Binder edits against the molybdopterin synthase sulfur carrier subunit

The target is the molybdopterin synthase sulfur carrier subunit from Actinomycetes.

Target sequence: MSTPPRTPAGPVTVRYFAGARAATGIESETRSAATLEELVGQLVDAHGERLERVLTACSFLVDGTQTRDRSLPLAPGAVVDVLPPFAGG

Starting minibinder sequence: GDEEIKEFMKEVLKYSFGGEPQKSIDKNTEKFLPKVIEVLGHYSLDEITAERVKKISDDDEVVMLMIFMRSRHKELKAAQ

Modelled complex:
Amino acid sequence: MSTPPRTPAGPVTVRYFAGARAATGIESETRSAATLEELVGQLVDAHGERLERVLTACSFLVDGTQTRDRSLPLAPGAVVDVLPPFAGG
Amino acid sequence: GDEEIKEFMKEVLKYSFGGEPQKSIDKNTEKFLPKVIEVLGHYSLDEITAERVKKISDDDEVVMLMIFMRSRHKELKAAQ
Repeated sequence: MSTPPRTPAGPVTVRYFAGARAATGIESETRSAATLEELVGQLVDAHGERLERVLTACSFLVDGTQTRDRSLPLAPGAVVDVLPPFAGG
Repeated sequence: GDEEIKEFMKEVLKYSFGGEPQKSIDKNTEKFLPKVIEVLGHYSLDEITAERVKKISDDDEVVMLMIFMRSRHKELKAAQ
């Protein structure tokens, strides 16, 4: 038995809401990332400082479960929701 | 019933998007409650997806709230 270096990155669907959708200009996209940290880095690289600023206040759901653990592994087919805080009145 | 939905929604707003004063939680509860009730007339929380909610409401905040309510519901079931 060999020690695998890591699970291969599989397709991850990212869904953007509210201010995050405005920052990226899209509702969703697919990325290849093995962890939430890797995914977030890819999104910042792709969409720049505007998205990066929004992400500082966002909650992340992975397959419908909120997480604050950026090292969380992402299984192939995972869905990540980028949920900024509700707008105030 | 509607009162149970309202109380769960308040809990979700307080837990998931906390940091706002209680007045802001109450204001958002009243703002979204009619549409949340409408969605839950068509789907249980276990059946909620963004696509299903969007068929009923194109308000992104309603979609986000329903996703958070489902997430919290899932969390509470797993804690038993």

Every structure and outcome here is a computed prediction, not a laboratory measurement.

Step 1. Should I expect the binder edits p.Met64Ile + p.Phe68Val to leave binding intact, or change it?

Prediction: Change it, for the worse. In binder helix 4, Met64 lies against target Phe17, Ala18, Leu83, Pro84 and Phe86, while Phe68 meets target Ser59 and Leu83. The variant cannot be placed reliably. Shorter, beta-branched side chains may fill this surface poorly and suit a helix less well. The start remains the parent sequence.

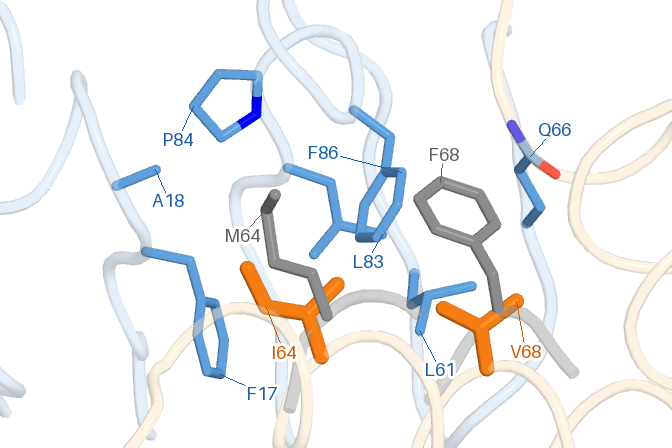
Binder edits p.Met64Ile + p.Phe68Val, old side chains gray and new ones orange, with target residues including Phe17, Leu83 and Phe86 in blue. Throughout, dashed lines are the polar contacts of just the one model drawn; some don't hold up in repeat predictions, and the text doesn't count them.

Step 2. If the parent sequence acquires p.Leu13Phe + p.Ile67Tyr, which way would predicted binding move?

Prediction: Probably nowhere, so neither edit is kept. Binder position 13, in helix 1, still touches target Phe86, and position 67, in helix 4, still touches target Phe17. Binder Ser16 gains hydrogen bonds to target Gln66 and Arg68, while binder Ser71 leaves target Leu61. The rings seem tolerated without adding much.

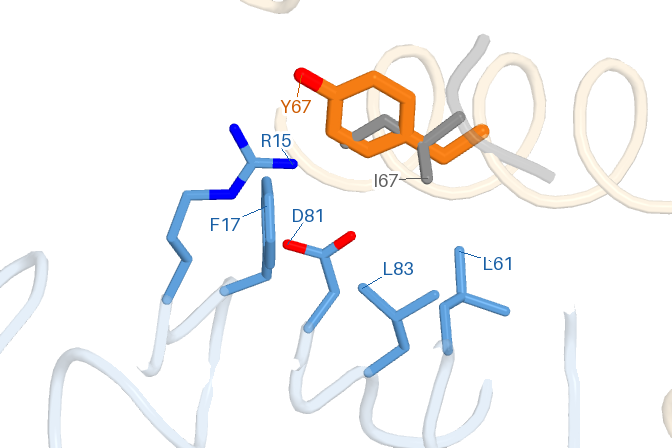
The p.Ile67Tyr edit with target Arg15, Phe17 and Leu61.

Step 3. How does p.Phe17Tyr + p.Phe68Leu fare compared with the parent sequence?

Prediction: It fares far better, and both edits carry forward. The binder's loop residue Phe17 rests on target Pro85 and Phe86. Tyrosine also reaches target Ser59 and Pro84, and hydrogen bonds to the backbone of target Leu83 and Pro84. Binder Leu68 keeps target Leu83 and trades Ser59 for Phe86, while binder Glu51 gains a salt bridge with target Arg15. The hydroxyl plausibly anchors the loop, though this step cannot separate the edits.

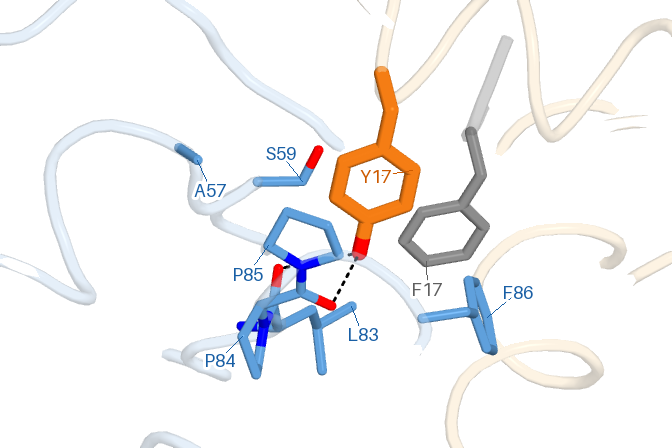
The p.Phe17Tyr edit with target Ser59, Leu83, Pro84 and Phe86.

Step 4. How does p.Met64Gln + p.Ser71Gln alter the way the binder recognises the target?

Prediction: Recognition worsens sharply, and the pair is dropped. In the parent sequence, Met64 covers a hydrophobic patch, and Ser71, further along helix 4, hydrogen bonds to the backbone of target Gly64 and Gln66. No dependable arrangement emerges for the variant. Burying a polar amide at 64 may be costly, and glutamine may be too long at 71.

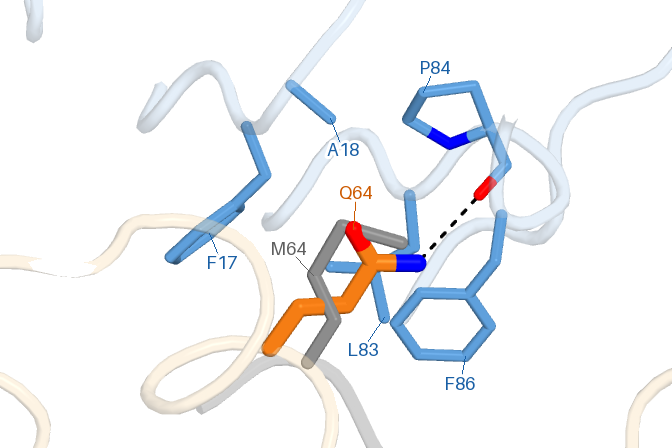
The p.Met64Gln edit with target Phe17, Leu83 and Phe86.

Step 5. True or false: p.Glu61Gly + p.Leu68Pro would boost predicted affinity.

Prediction: False; computed affinity falls steeply, and the parent sequence stays. Binder Glu61 lies against target Phe86 and hydrogen bonds to the target's Ala87 backbone, while binder Leu68 covers target Leu83 and Phe86. The variant's placement is uncertain. Flexible glycine and proline, which lacks a backbone amide hydrogen, probably destabilise helix 4.

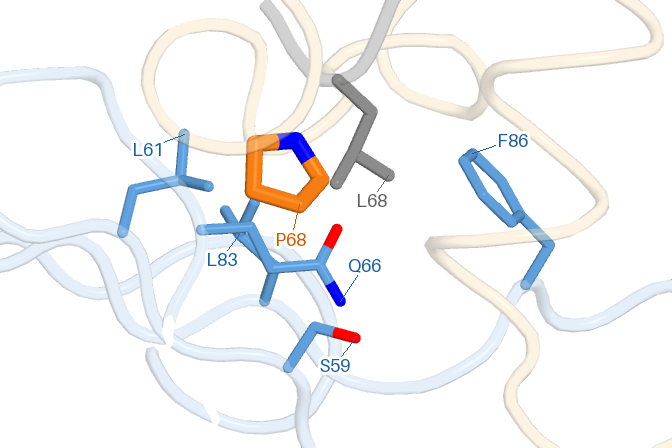
The p.Leu68Pro edit, overlaid on the parent sequence's pose, with target Ser59, Leu83 and Phe86.

Step 6. Does p.Ser24His give better predicted affinity than the parent sequence has?

Prediction: No, about equal, so serine stays. Ser24, in binder helix 2, touches the target's terminal Gly89, whereas histidine finds no lasting partner. That contact apparently contributes little.

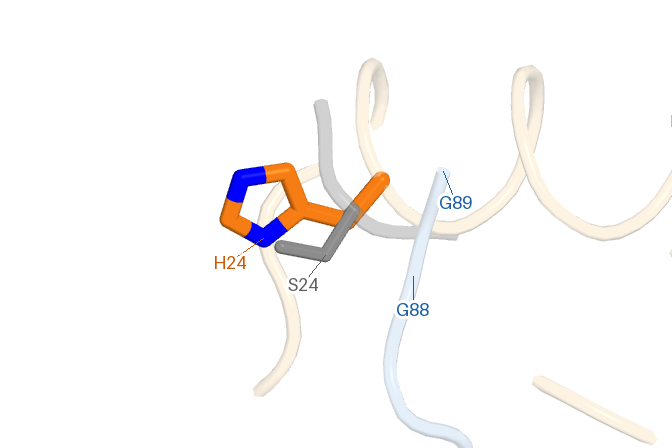
The p.Ser24His edit with target Gly88 and Gly89.

Step 7. Should I expect p.Tyr17Met + p.Phe32Trp to leave binding intact, or change it?

Prediction: Change it, for the worse, so neither is retained. Binder Met17 keeps only target Phe86, giving up tyrosine's wider packing and its bonds to the target backbone. Binder Tyr15 and Ser16 lose hydrogen bonds too. Position 32, in binder helix 2, meets target Phe86 with either ring, making the loop the likelier source of the loss.

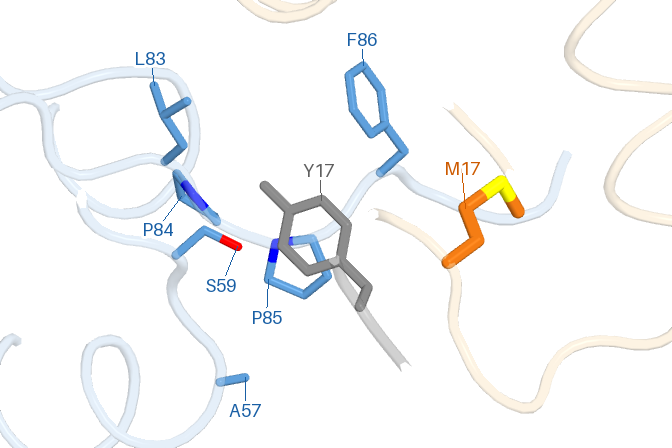
The p.Tyr17Met edit with target Leu83, Pro84, Pro85 and Phe86.

Step 8. Supposing the parent sequence acquires p.Tyr17Trp + p.Met64Ile, where would modelled binding go?

Prediction: Downward, most likely, and the pair is set aside. Binder Trp17 retains the hydrogen bond to target Leu83 but not that to Pro84. Binder Ile64 also loses target Pro84, and binder Leu65 leaves target Phe86. Shape seems to matter beyond hydrophobicity, although neither edit is tested alone.

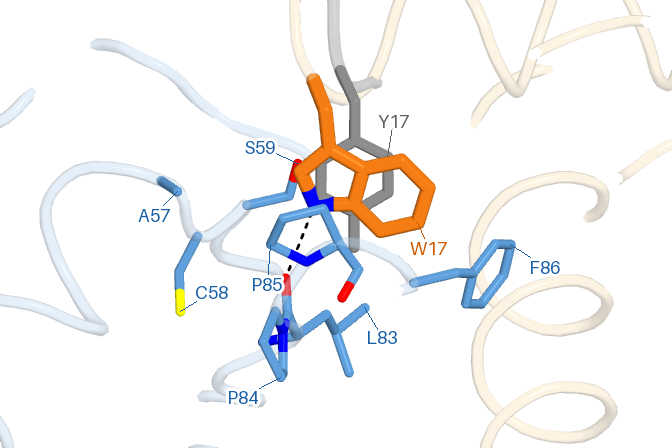
The p.Tyr17Trp edit with target Cys58, Leu83, Pro84 and Phe86.

Step 9. Briefly, how does p.Tyr17Phe + p.Gly18Pro fare compared with the parent sequence?

Prediction: It fares better and becomes the parent sequence. Binder Phe17 packs broadly but gives up the hydroxyl's hydrogen bonds. Next to it in the loop, Pro18 meets target Arg68, where glycine has no stable contact. Binder Glu20 also reaches target Pro85. Proline may stiffen the loop in a useful shape.

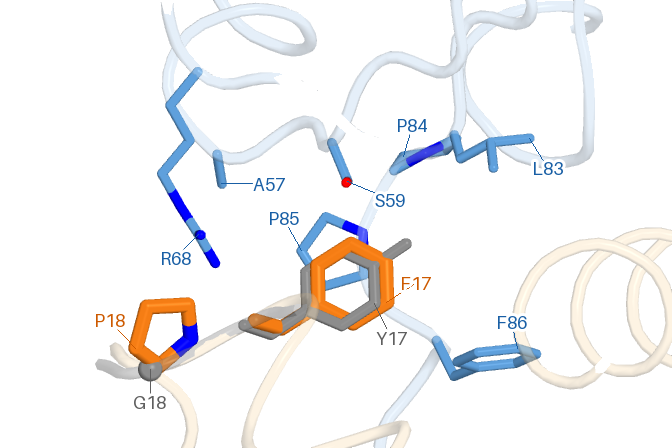
The p.Tyr17Phe + p.Gly18Pro edits with target Arg68, Pro85 and Phe86.

Step 10. How does p.Phe17Tyr now alter recognition of the target?

Prediction: Recognition improves, and the edit is kept. The ring touches the same target residues but regains hydrogen bonds to the backbone of target Leu83 and Pro84, isolating the hydroxyl's benefit. Because this design differs from that of step 3 only by binder Pro18, the proline earns credit too.

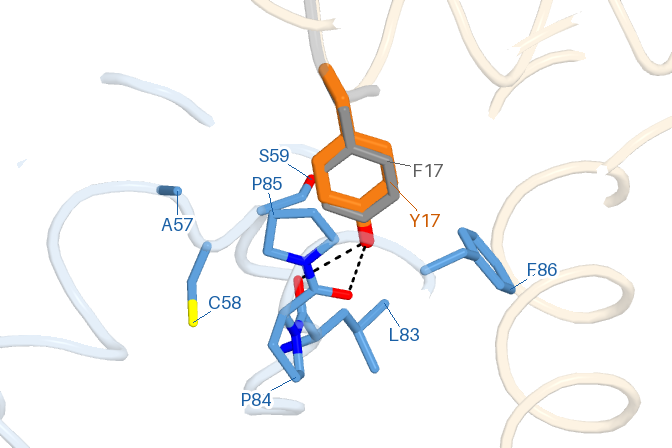
The p.Phe17Tyr edit with target Ser59, Leu83 and Pro84.

Step 11. True or false: p.Lys27Ser + p.Ile67Leu would raise computed affinity.

Prediction: False; it stays about level, leaving the parent sequence unchanged. Position 27, in binder helix 2, only grazes target Gly89 either way. Binder Leu67 keeps target Phe17 but loses Leu61 and Leu83. As in step 2, position 67 appears to accept different side chains that cover target Phe17.

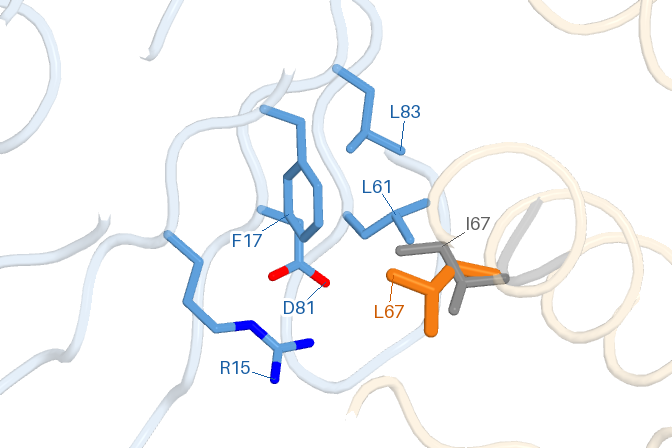
The p.Ile67Leu edit with target Phe17, Leu61 and Leu83.

Step 12. Does p.Asn28Gln + p.Glu51Lys give better expected affinity than the parent sequence has?

Prediction: No, poorer, so both are dropped. In binder helix 2, position 28 shifts its hydrogen bond from the backbone of target Gly88 to that of Ala87, and reaches target Phe86. In binder helix 3, Lys51 loses glutamate's salt bridge with target Arg15. Placing a positive charge near arginine is a plausible cause.

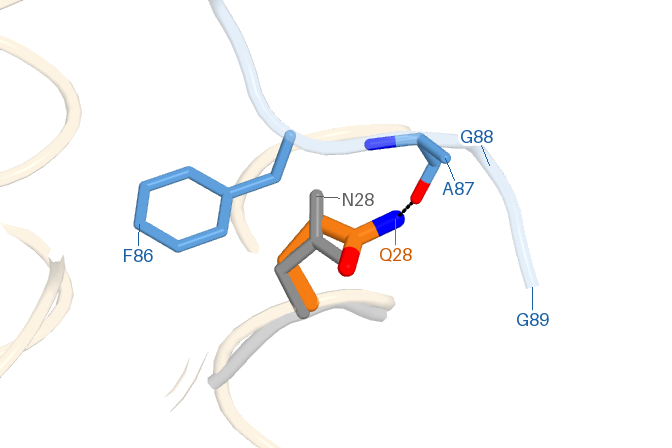
The p.Asn28Gln edit with target Phe86, Ala87 and Gly88.

Step 13. Should I expect p.Tyr15Phe + p.Asn28Ser to preserve binding, or change it?

Prediction: Change it, for the worse, and the parent sequence stands. Position 15, in binder helix 1, still rests on target Gln66 and bonds through its own backbone to target Arg68. Binder Ser28 loses the hydrogen bond to target Gly88 and merely brushes Phe86. Serine may be too short to hold the target's tail.

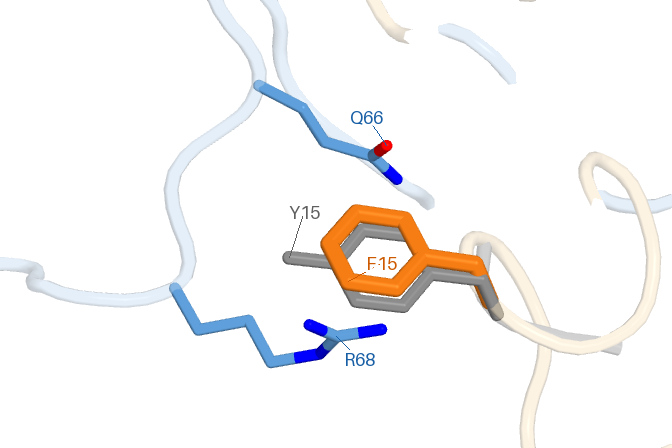
The p.Tyr15Phe edit with target Gln66 and Arg68.

Step 14. If the parent sequence takes on p.Ala50Gly + p.Glu51Ala, which way would predicted binding move?

Prediction: Most likely downward, so neither carries forward. Binder Ala50's faint touch on target Arg15 disappears, as does binder Glu51's salt bridge. Together with step 12, this suggests the charge pair matters, though glycine could also loosen helix 3.

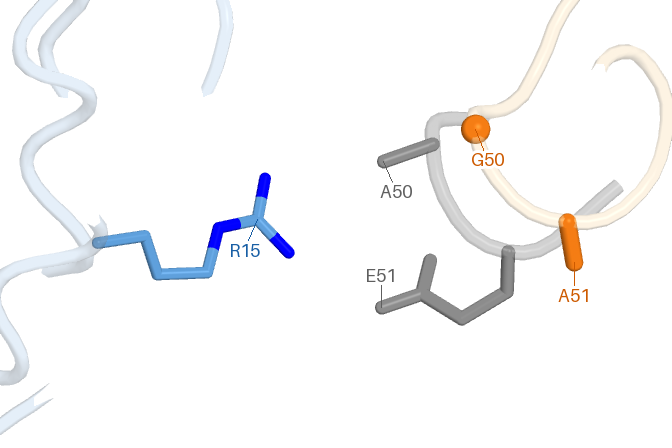
The p.Ala50Gly + p.Glu51Ala edits with target Arg15.

Step 15. Could you say how p.Tyr15Phe + p.Glu61Asp fares compared with the parent sequence?

Prediction: It fares worse and is discarded. Binder Asp61 still meets target Phe86 but loses the bond to the target's Ala87 backbone, probably because it is shorter. Binder Val63 also leaves target Phe17. Binder position 15 again keeps its contacts, yet both variants lacking its hydroxyl do worse, so a cost there remains possible.

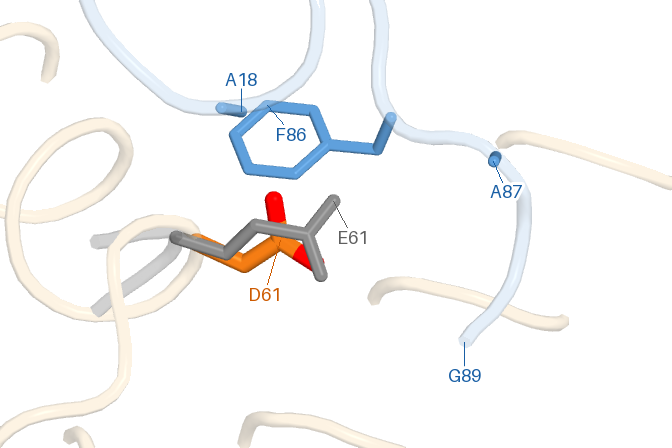
The p.Glu61Asp edit with target Phe86 and Ala87.

Step 16. How does p.Phe32His + p.Lys54Arg affect recognition of the target?

Prediction: Recognition improves, and both edits join the parent sequence. Binder His32 only skims target Phe86, which phenylalanine packs against. In binder helix 3, Arg54 lightly touches target Phe17, where lysine has no persistent partner. Binder Asn28 and Asp60 gain packing on target Phe86 and Ala18, respectively. These small shifts do not clearly explain the gain.

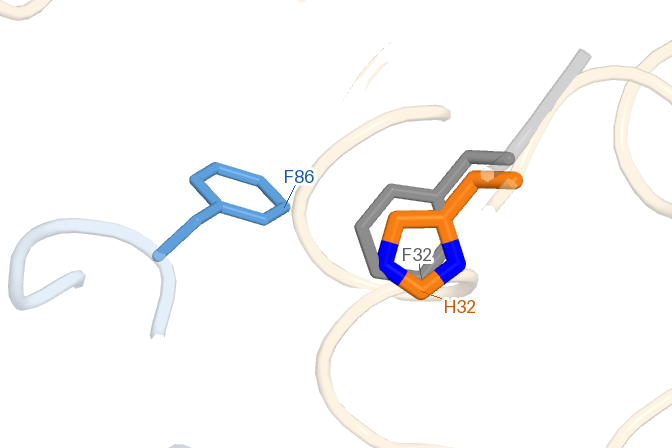
The p.Phe32His edit with target Phe86.

Step 17. True or false: p.Lys27Arg + p.Met64Lys would boost modelled affinity.

Prediction: False; it goes down, and neither edit is kept. Binder position 27 stays marginal near target Gly89. Binder Lys64 keeps target Leu83 and bonds to the target's Pro84 backbone, but abandons target Phe17 and Phe86. Binder Glu51 loses its salt bridge as well. A charged group seems a poor substitute for methionine on this hydrophobic patch.

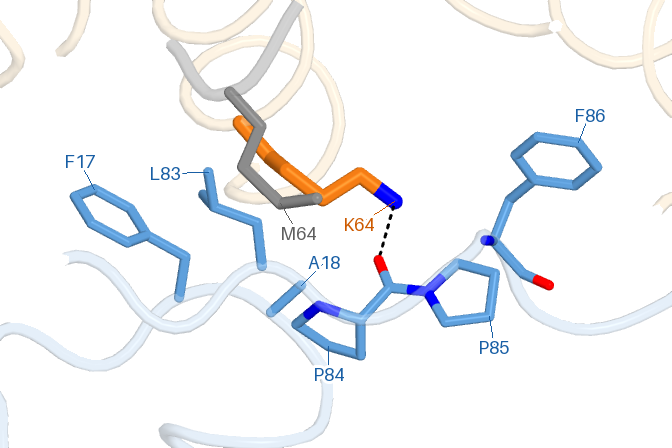
The p.Met64Lys edit with target Phe17, Pro84 and Phe86.

The best design overall comes from step 16 and is predicted to bind far better than the start. It carries p.Phe17Tyr + p.Gly18Pro + p.Phe32His + p.Lys54Arg + p.Phe68Leu.

Final sequence: GDEEIKEFMKEVLKYSYPGEPQKSIDKNTEKHLPKVIEVLGHYSLDEITAERVRKISDDDEVVMLMILMRSRHKELKAAQ

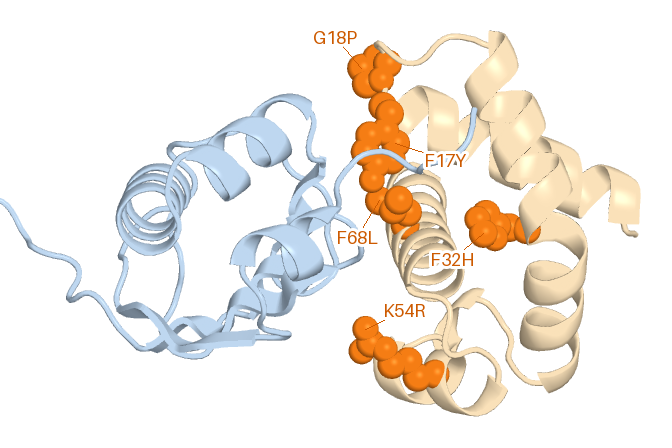
The whole final complex, target pale blue and binder pale orange, with side chains that differ from the start as orange spheres.

The predictions favor a binder that covers target Phe17, Leu83, Pro84 and Phe86 with a hydrophobic helix face, here Val63, Met64, Leu65, Ile67 and Leu68. In the binder loop, they favor Tyr17, which both packs and bonds to the target backbone, followed by Pro18. Around this core, the preferred designs keep binder Glu51 opposite target Arg15, binder Glu61 within reach of target Ala87, and binder Asn28 beside the target's tail. Binder His32 and Arg54 are favored as a pair, while positions 13, 24, 27 and 67 show some tolerance.

Although mostly from paired edits, the predictions argue against polar, charged or beta-branched replacements at binder position 64, methionine or tryptophan at 17, shorter side chains at 28 and 61, losing the negative charge at 51, and glycine or proline within the contacting helices.